Fitting a two-helix minibinder to an SCP2 domain

A surface that mixes oily and charged side chains poses two problems at once. A binder gains by shielding the oily groups from water, but pays for any charge it buries without a partner. This site on an SCP2 domain-containing protein from Micromonospora has such a mixture, with phenylalanine, valine and leucine lying among arginines and aspartates.

The target sequence: MADSIGEHLDRLGRNQNPGLKDLPAWARGIIRLDIRGDERVDQWFITLEKGKARVSRTGREPDAVICAGRPVLDRMARGEAKFSPSVFRNDLIVEGDLRLADAFGRLLFPGPPKAHHPRDFVREEGAKRDREDRKPPGR

The starting binder, 63 residues long: SKIEELKEIIEEFIDMVEVTDEKITKAERKGDDEAAKKLFKINLKFYKILPFLYQELEDLENQ

Co-folded model of the target and the binder:
Amino acid sequence: MADSIGEHLDRLGRNQNPGLKDLPAWARGIIRLDIRGDERVDQWFITLEKGKARVSRTGREPDAVICAGRPVLDRMARGEAKFSPSVFRNDLIVEGDLRLADAFGRLLFPGPPKAHHPRDFVREEGAKRDREDRKPPGR
Amino acid sequence: SKIEELKEIIEEFIDMVEVTDEKITKAERKGDDEAAKKLFKINLKFYKILPFLYQELEDLENQ
């Protein structure tokens, strides 16, 4: 498991991320990750293609841009935070191809062991907040 | 309070997004791209609401 976002991206570039095999065929393109530090922004470019990733410190013309502070990205790399909740908490900003960014973040940063385990889905967390997300109305 | 109510609404959306994410992944693993796309569009509607929720929260906290 990575201890930092940099280590996580290095491993990703060596195709050492179990989520790569789950990437759908349409999920190809270039993501620029802007990591905000104290006084500078570090940029990483991730090219997704055919269930593989290339990672570089230079690149052009991203299809999507993800911008976040280093602490939240480090937590995601350690499996302590998830992508979509981090976007909702306004810890991540996503621009461009939102579906590509979603596949990247959702599949390549799996996050903590789930509070909503599929076989426990019915009861455990529902008692806490009741009514988890039901299927959307009209479907 | 209105601030607490709005924070609770935001947390409910987060919970719904997490459940929907699991469903998207399951649909993609089955090769059901149409189901995965429909589920992602639901999350996209939640993301479109996000700026309004945080603007309202900011307005309330600065009163």

All structures and binding effects described here were computed, and none was measured in a laboratory. A script chose the substitutions and applied each set to the parent, meaning the best design so far.

At the start, binder residues Phe13, Ile14, Val17, Tyr47, Leu50 and Tyr54 gathered from both helices around the target's Phe88. Further along, binder Phe40 lay against target Leu98, Arg99 and Asp102, while binder Asp21, Ile24, Thr25 and Glu28 met target Arg106.

When D21S+A36E+Y47S was introduced, the predicted complex was far weaker. Binder Asp21 and Tyr47 had both hydrogen-bonded to target Ser84, and the tyrosine had also covered target Val87 and Phe88. Two small serines probably left that surface underfilled, although no reliable binding arrangement emerged to check this.

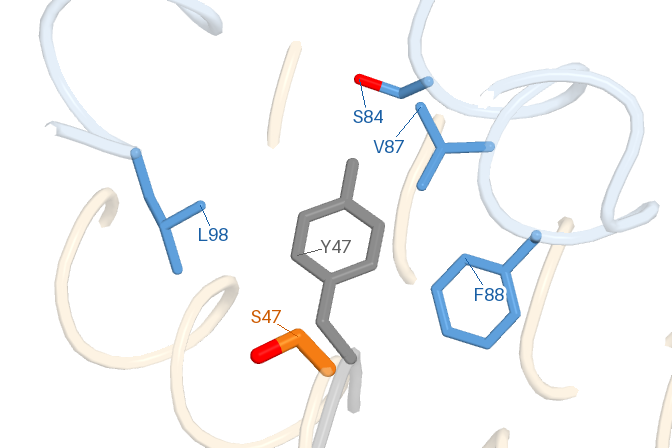
Y47S on the parent's pose near target Ser84, Val87 and Phe88, with the old side chain gray, the new one orange and target residues blue. Dashes in these pictures mark polar contacts in a single prediction; the text follows the consensus of the predictions, so the two can differ.

The next change, I24V+K37I+F40I, made the modelled hold far looser. The binder could not be placed with confidence. Trading its broad Phe40 ring for a branched isoleucine may have spoiled the fit against target Leu98 and Arg99, but the other substitutions also altered interface residues.

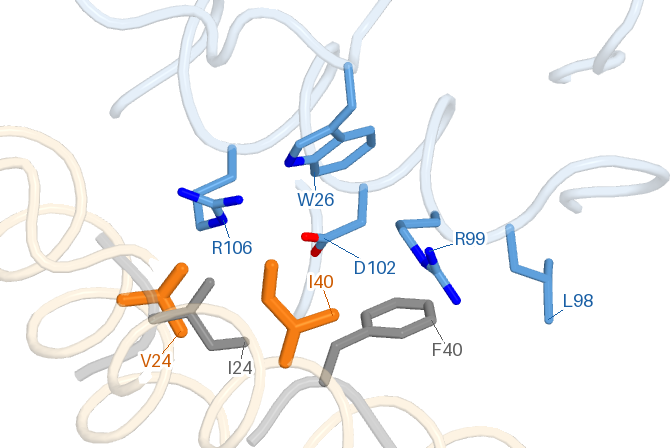
F40I and I24V with target Leu98, Arg99, Asp102 and Arg106.

With M16Q+K26L, predicted binding stayed about where it was. Neither position on the first helix touched the target consistently, before or after. The binder shifted and its Val17 left target Ser84, at no apparent cost.

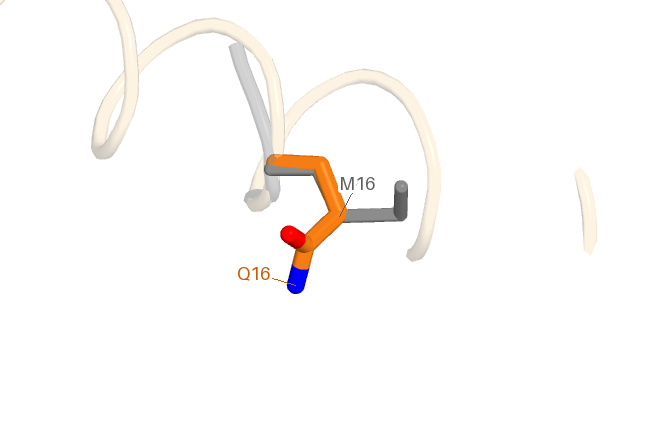
M16Q, with no target residue close enough to draw.

Introducing D15E+F40M gave a weaker computed complex. Binder position 15 stayed out of contact, while methionine at 40 lost the ring's contact with target Leu98. Binder Asp33 also lost its bonds to target Trp26 and Arg99, suggesting that a flexible chain supported this region less well.

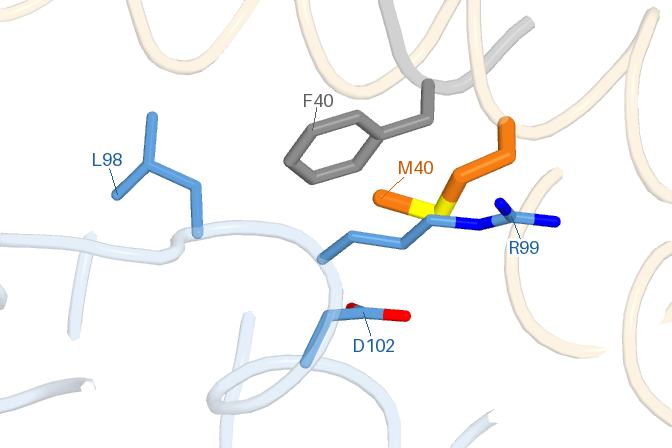
F40M beside target Leu98, Arg99 and Asp102.

The effect of E18Y+E28V was a far looser predicted hold. The two binder glutamates had formed salt bridges with target Lys82 and Arg106, respectively. Neutral replacements cannot pair those charges, which may be why no dependable placement was found.

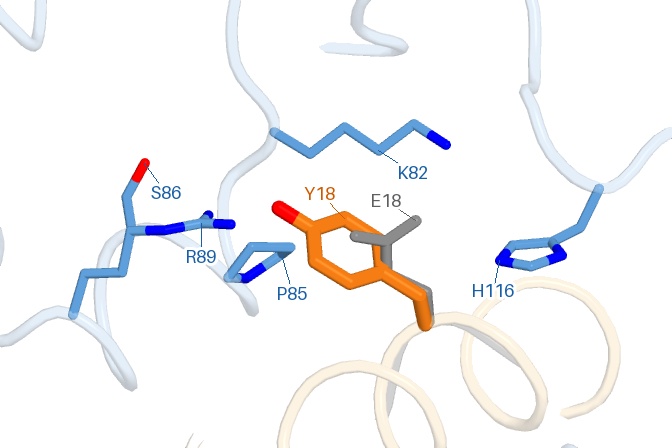
E18Y on the parent's pose, near target Lys82, Pro85 and Arg89.

As for V19A+I24V, expected binding was about the same. Binder position 19 lay outside the interface, and the shorter Val24 still reached target Arg106. That made I24V an unlikely explanation for the earlier loss. The starting design remained the parent.

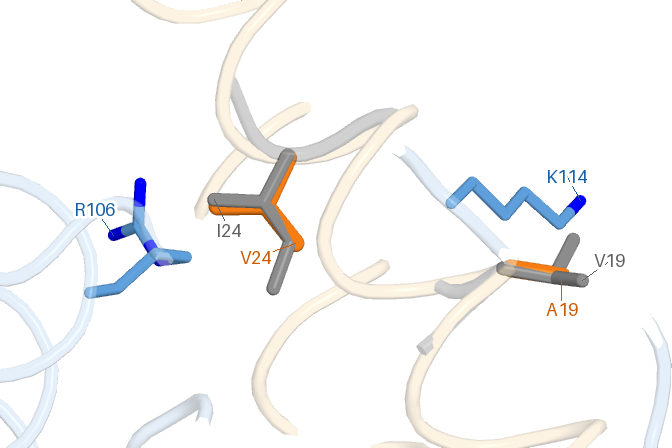
I24V and V19A with target Arg106 and Lys114.

When E8R+P51K went in, the predicted complex was tighter, and this design became the parent. Binder Pro51 had made no steady contact, whereas lysine lay against target Val87 and Phe88 and hydrogen-bonded to Asn90. Its hydrocarbon stem and polar tip plausibly suited the rim of an oily patch, and removing proline may have steadied the second helix. The shifted binder also paired Glu22 with target Lys114. Binder Arg8 made no lasting contact, though its contribution was not tested separately.

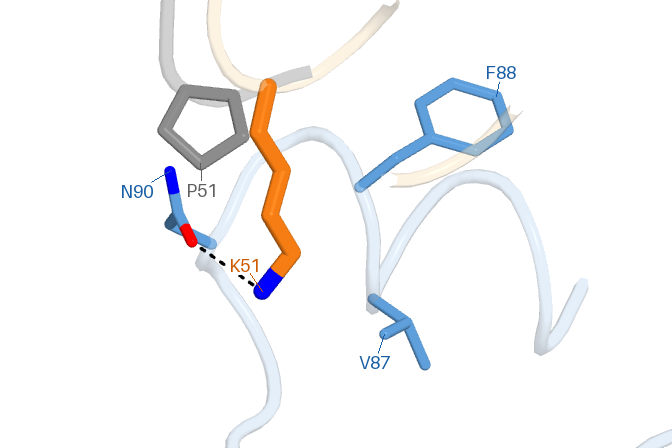
P51K beside target Val87, Phe88 and Asn90.

The change D33Q+K37D+F40W loosened the modelled hold. Binder Asp37 gained a salt bridge to target Arg99, and Trp40 kept the old ring's partners. However, Gln33 only grazed target Trp26 and Arg99, which aspartate had engaged, and binder Lys51 slipped off target Phe88. Those losses may have outweighed the new charge pair.

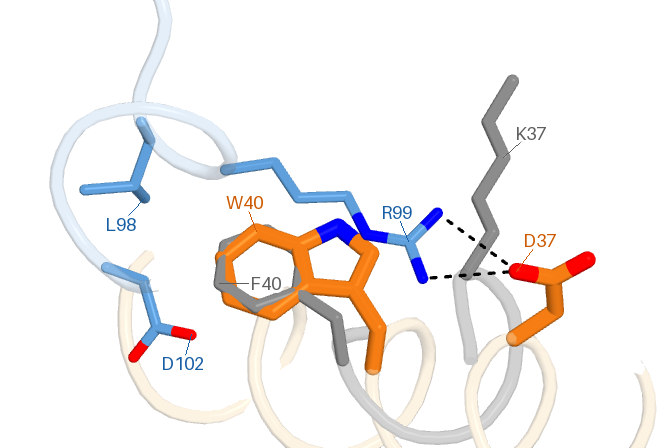
F40W and K37D with target Leu98, Arg99 and Asp102.

With E28W+K51F, predicted binding got far worse. The aromatic replacements could supply neither binder Glu28's salt bridge to target Arg106 nor binder Lys51's hydrogen bond to target Asn90. Either loss could have mattered, but the resulting structure was too uncertain to say.

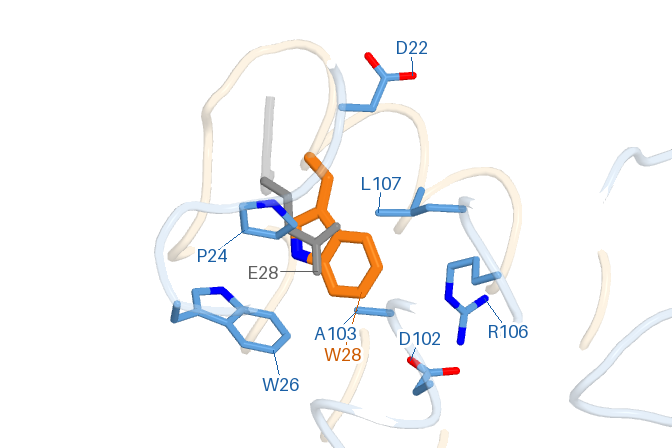
E28W among target Pro24, Trp26 and Arg106.

Once D15H+E28D+Y47M was introduced, the computed complex was tighter, making this the new parent. Binder Asp28 kept the salt bridge to target Arg106 on a shorter side chain. Met47 gave up tyrosine's hydrogen bond but still covered target Ser84, Val87 and Phe88, while His15 had no steady partner. The binder resettled, adding a hydrogen bond from its Lys51 backbone to target Asn90. The overall fit may have improved, but no single substitution could be credited.

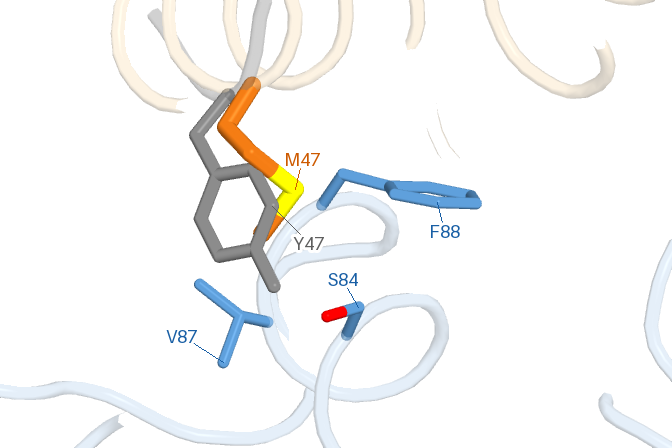
Y47M against target Ser84, Val87 and Phe88.

Next came L50A+Y54F, and the predicted hold was far looser. Binder Ala50 still touched target Phe88, though with less surface to offer. Phe54, lacking tyrosine's hydroxyl, lost the hydrogen bond to target Arg89 and also left Phe88. Together they probably opened the enclosure around that ring.

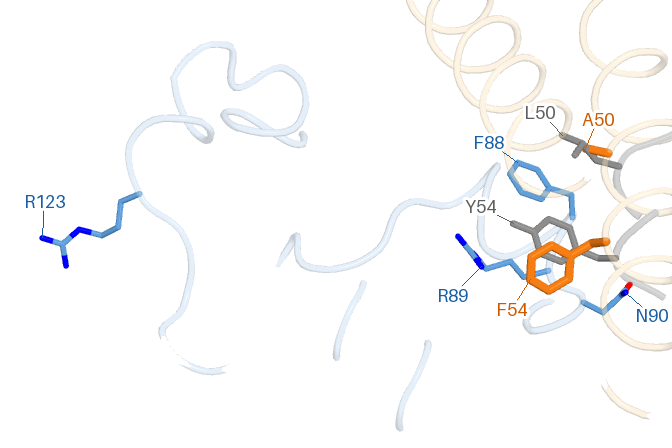
Y54F and L50A near target Phe88, Arg89 and Asn90.

In the case of D28F+L50K, modelled binding got far worse. Binder Phe28 reached target Trp26 but gave up the salt bridge to Arg106, and binder Asp33 lost its contacts. Lys50 added hydrogen bonds to target Val87 and Asn90, yet these may not have repaid the lost bridge or the cost of putting a charge in leucine's oily place.

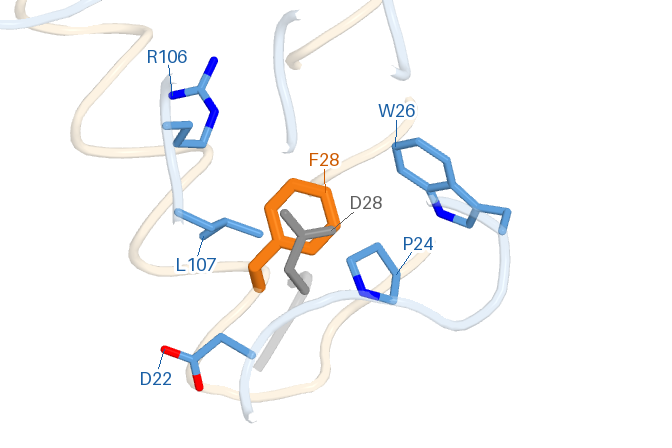
D28F among target Pro24, Trp26 and Arg106.

When E11A+I24V was introduced, the predicted complex was about as tight as the parent's. Binder Glu11 had only brushed target Phe121, so there was apparently little to lose, and Val24 again kept contact with target Arg106. Neither substitution was carried forward.

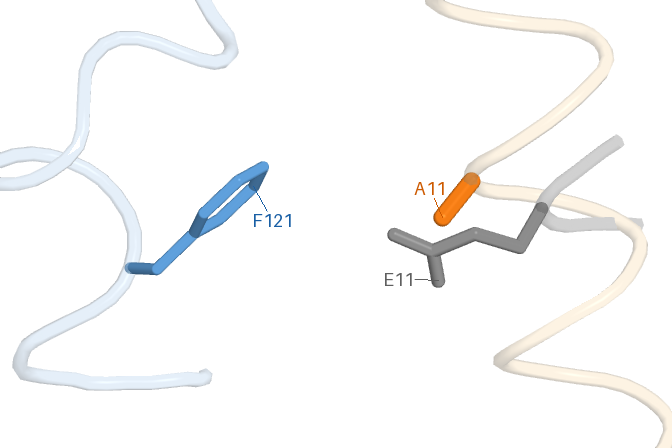
E11A near target Phe121.

The change M47I+E58V left the computed hold roughly unchanged and was not kept. Binder Ile47 retained target Phe88 while losing Ser84 and Val87, and position 58 stayed out of contact. This hinted that covering the target's ring was the main job at position 47.

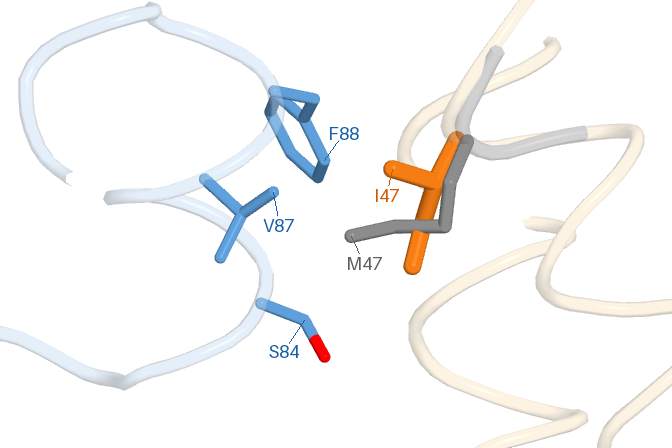
M47I beside target Ser84, Val87 and Phe88.

With D28L+K37E+E58I, expected binding got far worse. No trustworthy arrangement emerged. Binder Glu37 might in principle have attracted target Arg99, but Leu28 removed the acid facing target Arg106, a loss shared with several earlier setbacks.

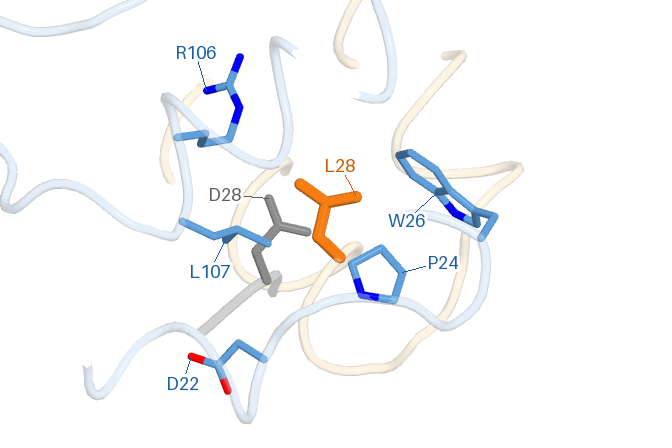
D28L near target Pro24, Trp26 and Arg106.

Introducing E18W+R29H+F40E made the predicted complex far weaker, and its geometry uncertain. Binder Glu18 had no steady partner in this parent, but Arg29 had formed a salt bridge with target Asp22. Histidine would probably weaken that pairing, while glutamate at 40 would put negative charge beside target Leu98 and Asp102.

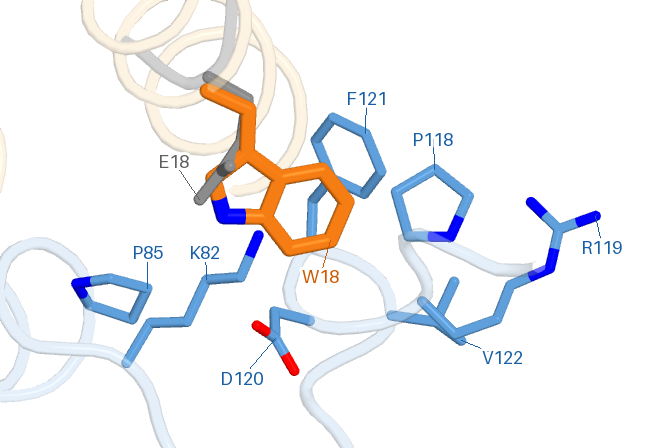
E18W on the parent's pose, near target Lys82, Pro85 and Phe121.

The effect of I14L+A36I+Y54F was a far looser modelled hold, with no reliable placement. Binder Ile14 and Tyr54 had both touched target Phe88, while Ala36 was peripheral. A second setback involving Y54F suggested that the hydroxyl mattered, though neither design isolated it.

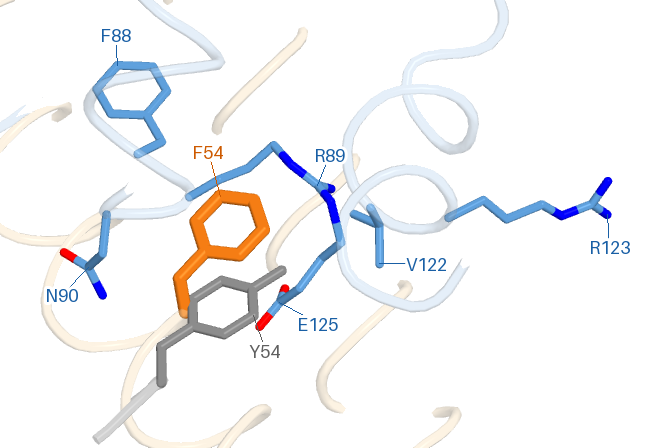
Y54F with target Phe88, Arg89 and Asn90.

When it came to I14Q+L50W+K51Q, predicted binding got far worse. Binder Gln14 left target Phe88, and Gln51 lost the hydrogen bonds to target Asn90. Trp50 still touched the target's ring, but its bulk may have displaced its neighbors.

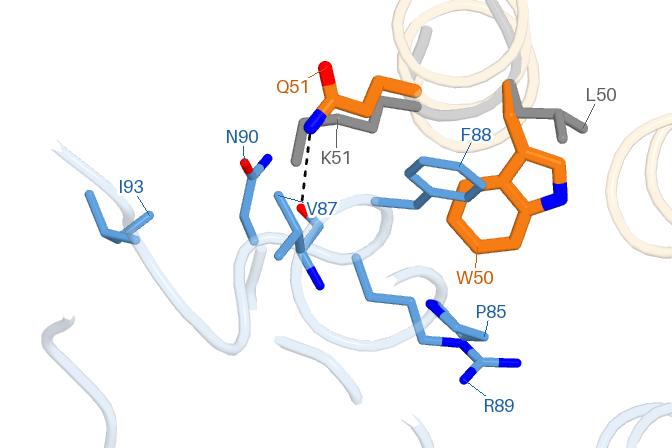
K51Q and L50W near target Val87, Phe88 and Asn90.

The best design overall carried E8R+D15H+E28D+Y47M+P51K. It was predicted to bind far better than the start, with a confidently modelled interface.

Its sequence: SKIEELKRIIEEFIHMVEVTDEKITKADRKGDDEAAKKLFKINLKFMKILKFLYQELEDLENQ

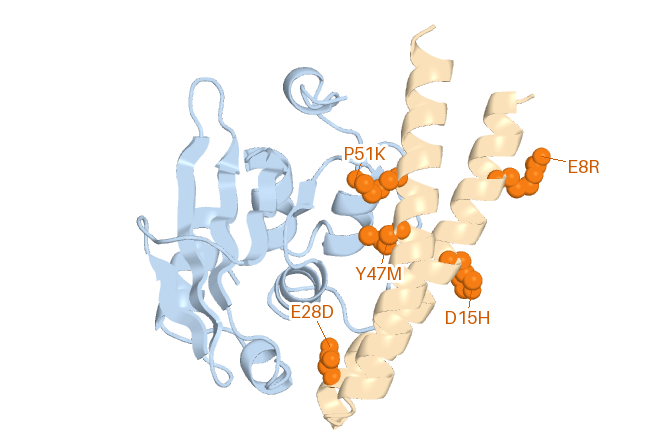
The final complex, with the target pale blue, the binder pale orange and the substituted side chains as orange spheres.

The predictions favored an oily enclosure for target Phe88, built from binder Ile14, Val17, Leu50, Tyr54 and methionine or isoleucine at 47. At its rim, they favored side chains that both pack and hydrogen-bond, with Lys51 reaching target Asn90 and Tyr54 reaching target Arg89. Elsewhere they preferred phenylalanine at binder position 40, against target Leu98, and an acid at 28, facing target Arg106. Isoleucine or valine served at 24.

Because substitutions came in groups, these preferences remain inferences. Still, every design that removed the binder's acid at 28, replaced Phe40 or Leu50, or dropped the Tyr54 hydroxyl was predicted to bind worse, even when it gained other contacts, so those are the changes to avoid.